Point mutations in a nanobody designed against a Cytophagales AAA+ ATPase domain-containing protein

The target is an AAA+ ATPase domain-containing protein from Cytophagales: MGNAKSGLVIIVSGLPGSGKSYFAQKLAVTLKAVYLSSDRIRISLQAKGKYTLDDKMYIYRTMAKLTDKHLSRGETVVADATFYHHAMRDLFSGIASKRNSKIAFILVIASEELVRERLAELRADSEADLGVYESMKELFEPYLDEHLVLRSGTDNISEMLTLATSYLRRYE

The starting nanobody, numbered sequentially and not by an antibody scheme, is: EVQLVESGGGLVQPGRSLTLSCAASGFTFSKAAMGWYRQAPGKQRELVAAISRGSTRYADSVKGRFTISRDNAKNSIYLQMNSLRPEDTALYYCAAALGFQTGRYWGQGTQVTVSS

All structures and binding changes described here are computational predictions, not measurements.

Round 1 mutates the binder's arginine 57 to tyrosine in CDR2, giving a far poorer predicted binder than the starting design, which remains the reference. Arg57 forms salt bridges with target Asp90 and Asp145, whereas Tyr57 only grazes Asp145. A neutral ring probably cannot replace a positive charge between these acids, although the salt bridge from binder Arg104 to target Glu146 also disappears.

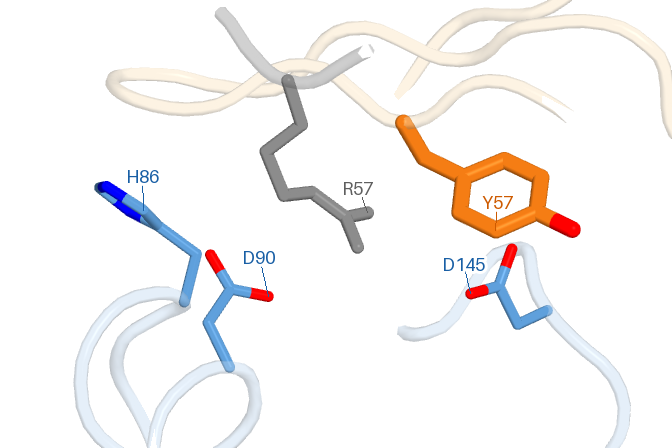
Arginine 57 (gray) to tyrosine (orange), with target His86, Asp90 and Asp145 in blue. In every panel, a dashed line is a polar contact in that particular model; only those that persist from model to model count as bonds in the text.

In round 2, with alanine 97 to tryptophan in CDR3, the modelled interaction is greatly weakened. Ala97 rests against target Pro142 and Leu144. The variant cannot be placed reliably on the target, so its contacts offer no explanation.

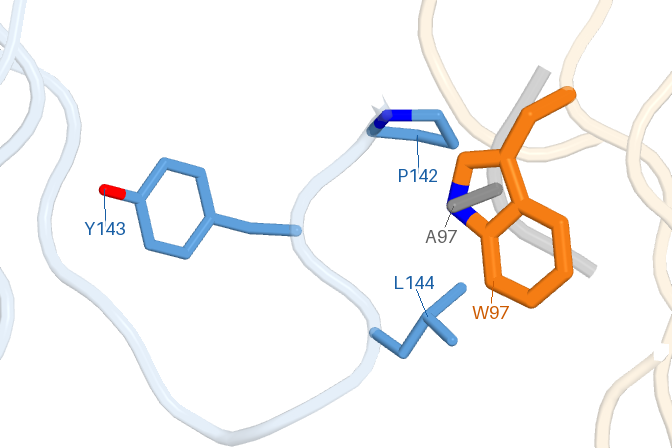
Alanine 97 to tryptophan, with target Pro142, Tyr143 and Leu144.

Round 3 takes arginine 53 to lysine in CDR2, which hardly changes predicted binding. Arg53 only brushes target residues 138 to 140, and Lys53 makes no lasting contact, suggesting a peripheral position. The mutation is not kept.

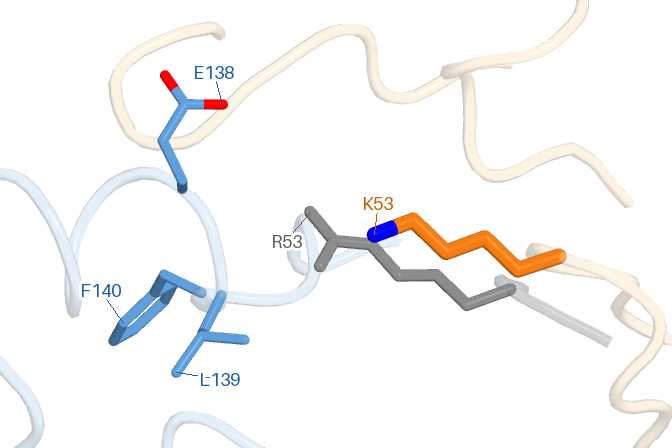
Arginine 53 to lysine, with target Glu138, Leu139 and Phe140.

Round 4 changes glycine 35 to threonine in CDR1, and computed binding is impaired. Gly35 lies at the edge of target Leu144, while Thr35 has no stable partner. The added side chain may disturb the fit around Leu144, which gains binder Ala50 and Ser52 as neighbors but loses Ala97, Arg104 and a backbone hydrogen bond from Tyr37.

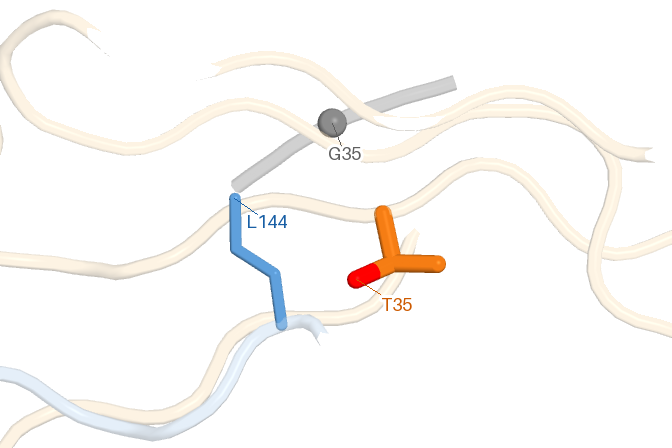
Glycine 35 to threonine, with target Leu144.

The round 5 mutation, arginine 104 to leucine in CDR3, is predicted to destabilize binding. Leucine preserves the packing against target Leu144 but cannot form the salt bridge to Glu146. This comparison alone does not establish that the charge is required.

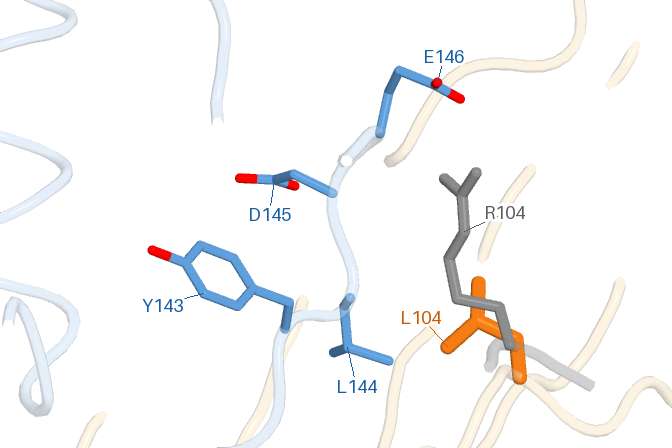
Arginine 104 to leucine, with target Leu144 and Glu146.

In round 6, phenylalanine 100 to leucine in CDR3 gives a binder predicted to be about equivalent to the reference, which stays in place. Phe100 lies against target Leu15, Ile109 and Phe140. Leu100 loses Ile109, but its hydrophobic contact with the others appears sufficient.

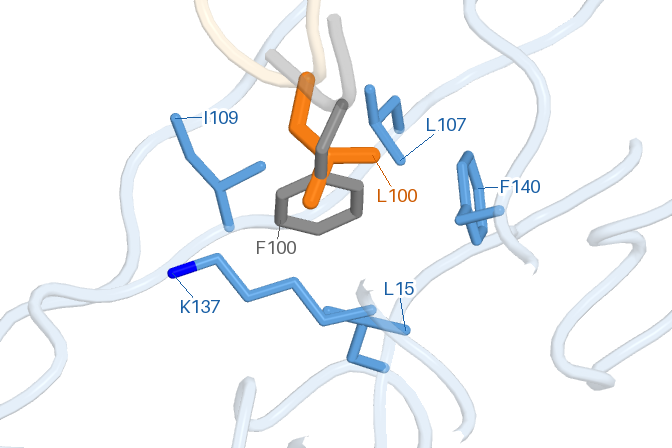
Phenylalanine 100 to leucine, with target Leu15, Ile109 and Phe140.

In round 7, with phenylalanine 100 to tyrosine, the modelled interaction is strengthened. Tyr100 keeps the ring's contacts, reaches target Lys137 and hydrogen bonds to the backbone of target Leu15 and Val108. Its hydroxyl plausibly satisfies polar backbone groups within a mostly hydrophobic site. Elsewhere, binder Leu47 meets target Leu144, and binder Gln101 bonds to the backbone of target Ala110. This variant becomes the reference.

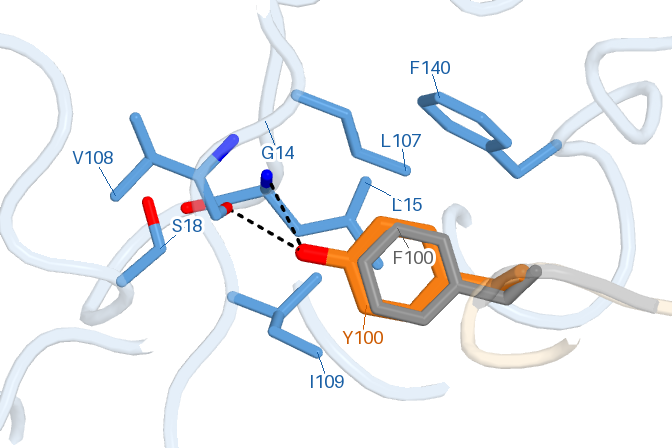
Phenylalanine 100 to tyrosine, with target Leu15, Val108, Ile109 and Phe140.

Round 8 changes arginine 104 to tryptophan, and computed binding is severely impaired. In the new reference, Arg104 touches target Leu144 and His147, hydrogen bonds to the Leu144 backbone and pairs with Glu146. Trp104 merely lies against target Tyr143 and Leu144. The large ring may also unsettle its surroundings, since binder Leu47 and Ala97 lose Leu144.

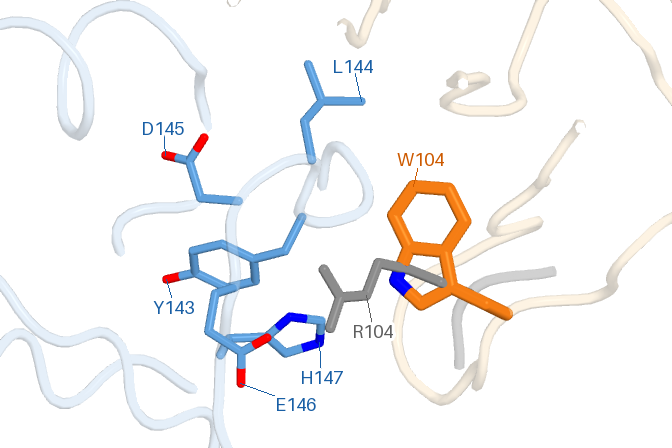
Arginine 104 to tryptophan, with target Tyr143, Leu144, Glu146 and His147.

The round 9 mutation, arginine 104 to tyrosine, is predicted to destabilize binding. Tyr104 retains the packing and backbone hydrogen bond at target Leu144 but gives up Glu146 and His147. Binder Leu47 and Ala97 again lose Leu144, suggesting that aromatic rings fit poorly here.

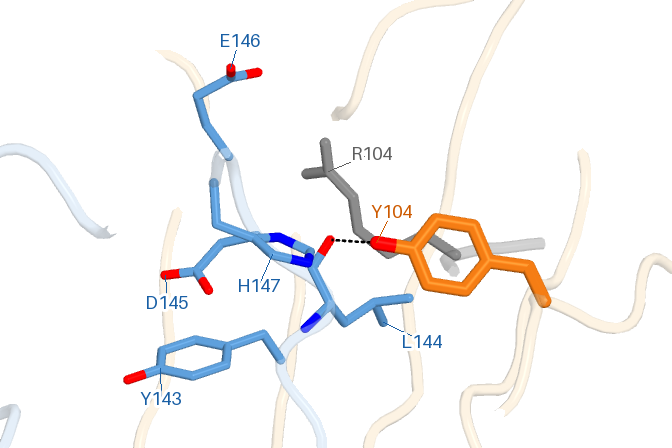
Arginine 104 to tyrosine, with target Leu144, Glu146 and His147.

In round 10, arginine 53 to methionine yields a predicted binder on a par with the reference and is not retained. In this background Arg53 hydrogen bonds to the backbone of target Glu138, while Met53 only skims target Glu141. That bond seems dispensable.

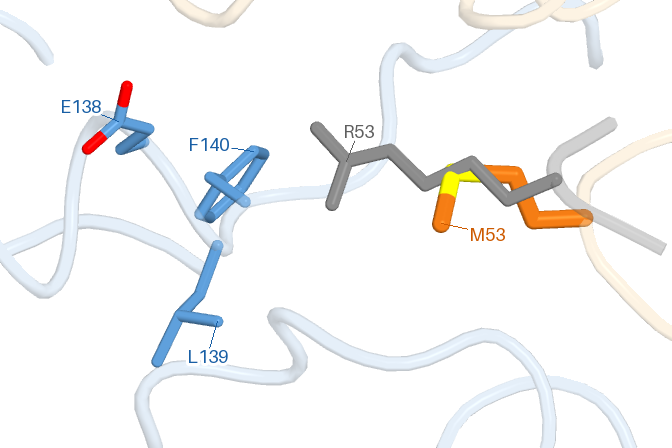
Arginine 53 to methionine, with target Glu138, Leu139 and Phe140.

In round 11, with alanine 33 to tyrosine in CDR1, the modelled interaction is weakened. Ala33 touches target Pro142, and Tyr33 adds Glu141 and Leu144, but binder Ser55 loses its packing against target His86. Accommodating the rigid ring may cost more than the added contact returns.

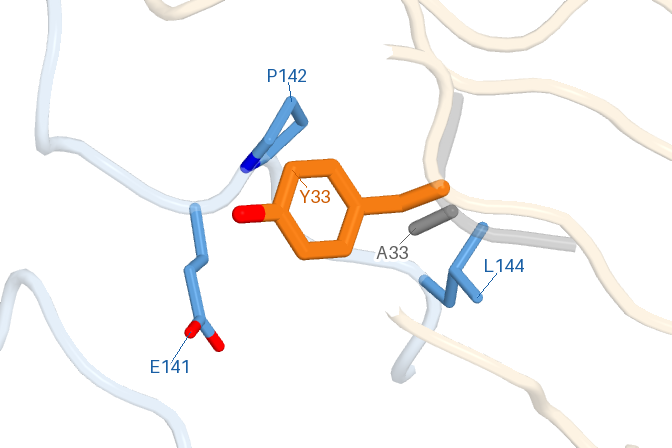
Alanine 33 to tyrosine, with target Glu141, Pro142 and Leu144.

Round 12 changes alanine 33 to methionine, with no net effect on computed binding. Met33 keeps target Pro142 and extends to Leu144 without losses elsewhere. A flexible chain seems easier to house than a ring, but it brings no advantage, and alanine stays.

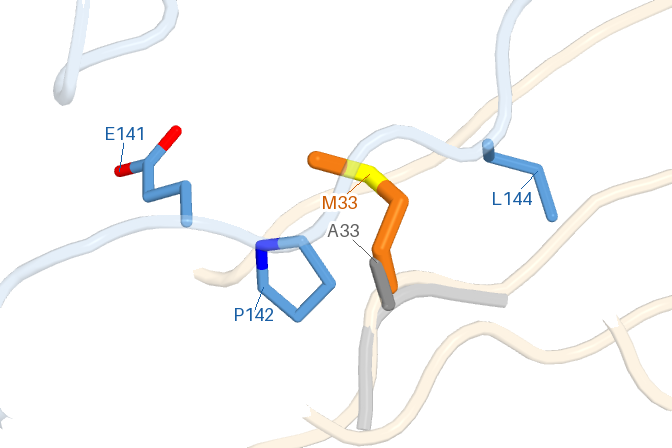
Alanine 33 to methionine, with target Glu141, Pro142 and Leu144.

The round 13 mutation, tyrosine 100 to threonine, is predicted to destabilize binding strongly. Of the tyrosine's target partners only Phe140 remains, and the backbone hydrogen bonds to Leu15 and Val108 vanish. Threonine also carries a hydroxyl, but it is probably too short to deliver it or to fill the site.

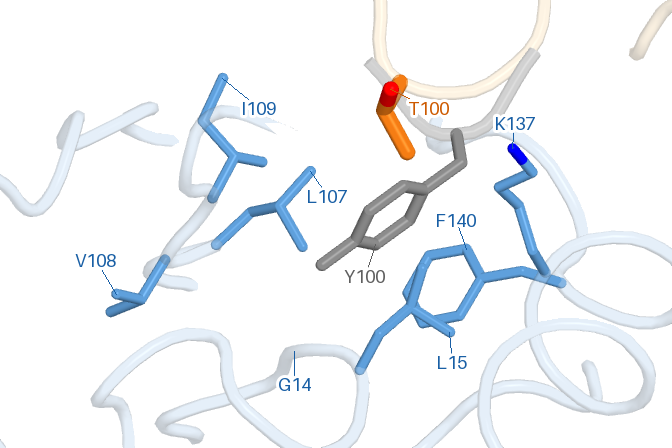
Tyrosine 100 to threonine, with target Leu15, Val108, Ile109 and Phe140.

In round 14, arginine 104 to asparagine makes a poorer predicted binder than the reference. Asn104 scarcely reaches target Tyr143 and Leu144, and the arginine's interactions with Glu146 and His147 are gone. A short, neutral, polar side chain apparently supplies neither charge pairing nor useful packing.

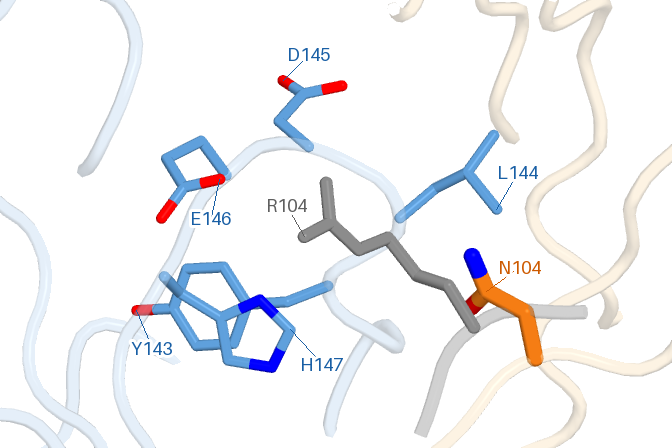
Arginine 104 to asparagine, with target Tyr143, Leu144, Glu146 and His147.

In round 15, with alanine 97 to phenylalanine, the modelled interaction is much weaker. Phe97 holds target Pro142 but not Leu144, and the binder shifts on the target. Binder Leu47 and Arg104 also lose their packing against Leu144, and binder Tyr37 loses its hydrogen bond to the backbone of target Glu146. A new Leu144 contact from binder Ala50 seems too little to compensate.

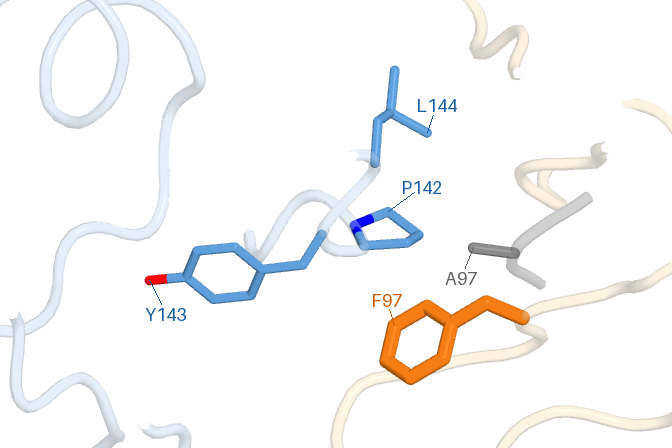
Alanine 97 to phenylalanine, with target Pro142, Tyr143 and Leu144.

Round 16 changes tyrosine 100 to arginine, and computed binding falls sharply. No dependable arrangement of the complex emerges. A charged group may be ill suited to the site that tyrosine fills among target Leu15, Ile109 and Phe140, but there are no reliable contacts to confirm this.

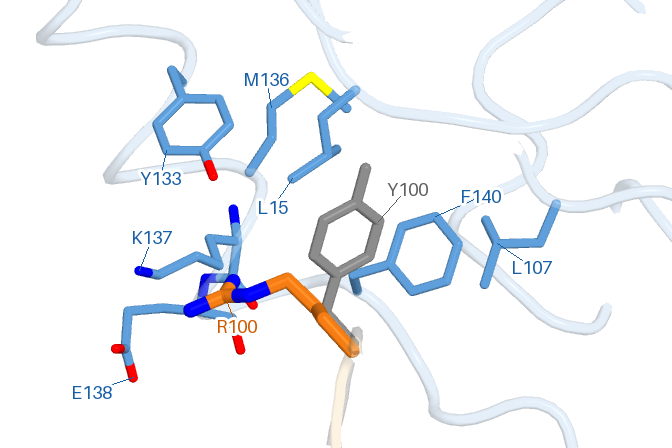
Tyrosine 100 to arginine, overlaid on the reference pose, with target Leu15, Lys137 and Phe140.

The round 17 mutation, arginine 104 to valine, is predicted to be about neutral and is not adopted. Val104 touches only target Leu144, so the Glu146 salt bridge appears not to be essential. Compact hydrophobic packing, or a new backbone hydrogen bond from binder Gly54 to target His86, may compensate. The contacts do not clearly explain why valine is tolerated when leucine, in the starting background, is not.

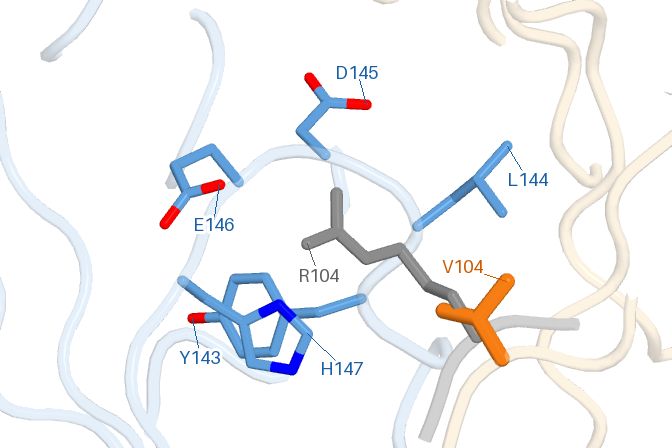
Arginine 104 to valine, with target Leu144, Glu146 and His147.

In round 18, alanine 97 to tyrosine makes a better predicted binder than the reference and is kept. Like phenylalanine, Tyr97 holds target Pro142, releases Leu144 and shifts the binder. Binder Tyr37 loses its hydrogen bonds to the target backbone, and binder Leu47 leaves Leu144. Here, however, Gln44 in the binder's framework gains hydrogen bonds to target Arg170 and the Ser166 backbone. These distant gains may repay the shift, although the local contacts do not show why tyrosine and phenylalanine differ.

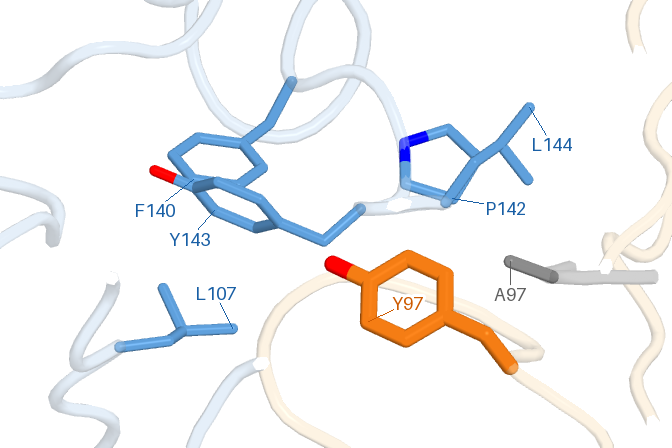
Alanine 97 to tyrosine, with target Leu107, Phe140, Pro142 and Leu144.

The best design overall combines phenylalanine 100 to tyrosine with alanine 97 to tyrosine and is predicted to bind better than the start, with moderate confidence in its modelled interface: EVQLVESGGGLVQPGRSLTLSCAASGFTFSKAAMGWYRQAPGKQRELVAAISRGSTRYADSVKGRFTISRDNAKNSIYLQMNSLRPEDTALYYCAAYLGYQTGRYWGQGTQVTVSS

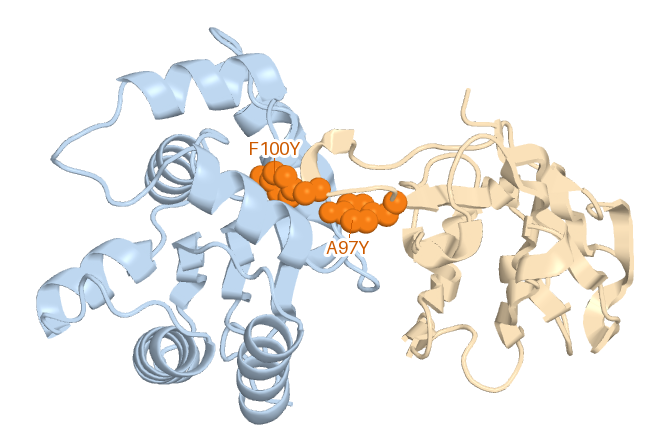
The final complex, with the target in pale blue, the binder in pale orange and Tyr97 and Tyr100 as orange spheres.

The predictions favor tyrosine at binder position 100, where it packs among target Leu15, Leu107, Ile109 and Phe140 and hydrogen bonds to the backbone. Phenylalanine and leucine serve less well, and threonine and arginine are strongly disfavored. They also favor tyrosine specifically at 97, against target Pro142, in an arrangement that brings binder Gln44 to target Arg170. Phenylalanine and tryptophan are no substitutes there.

Around target residues 144 to 147, the predictions favor keeping binder Arg57, which pairs with Asp145, and arginine or valine at binder position 104, while avoiding aromatic rings, leucine and asparagine at the latter. Binder position 33 accepts alanine or methionine over tyrosine, 35 prefers glycine to threonine, and 53 tolerates both replacements tried.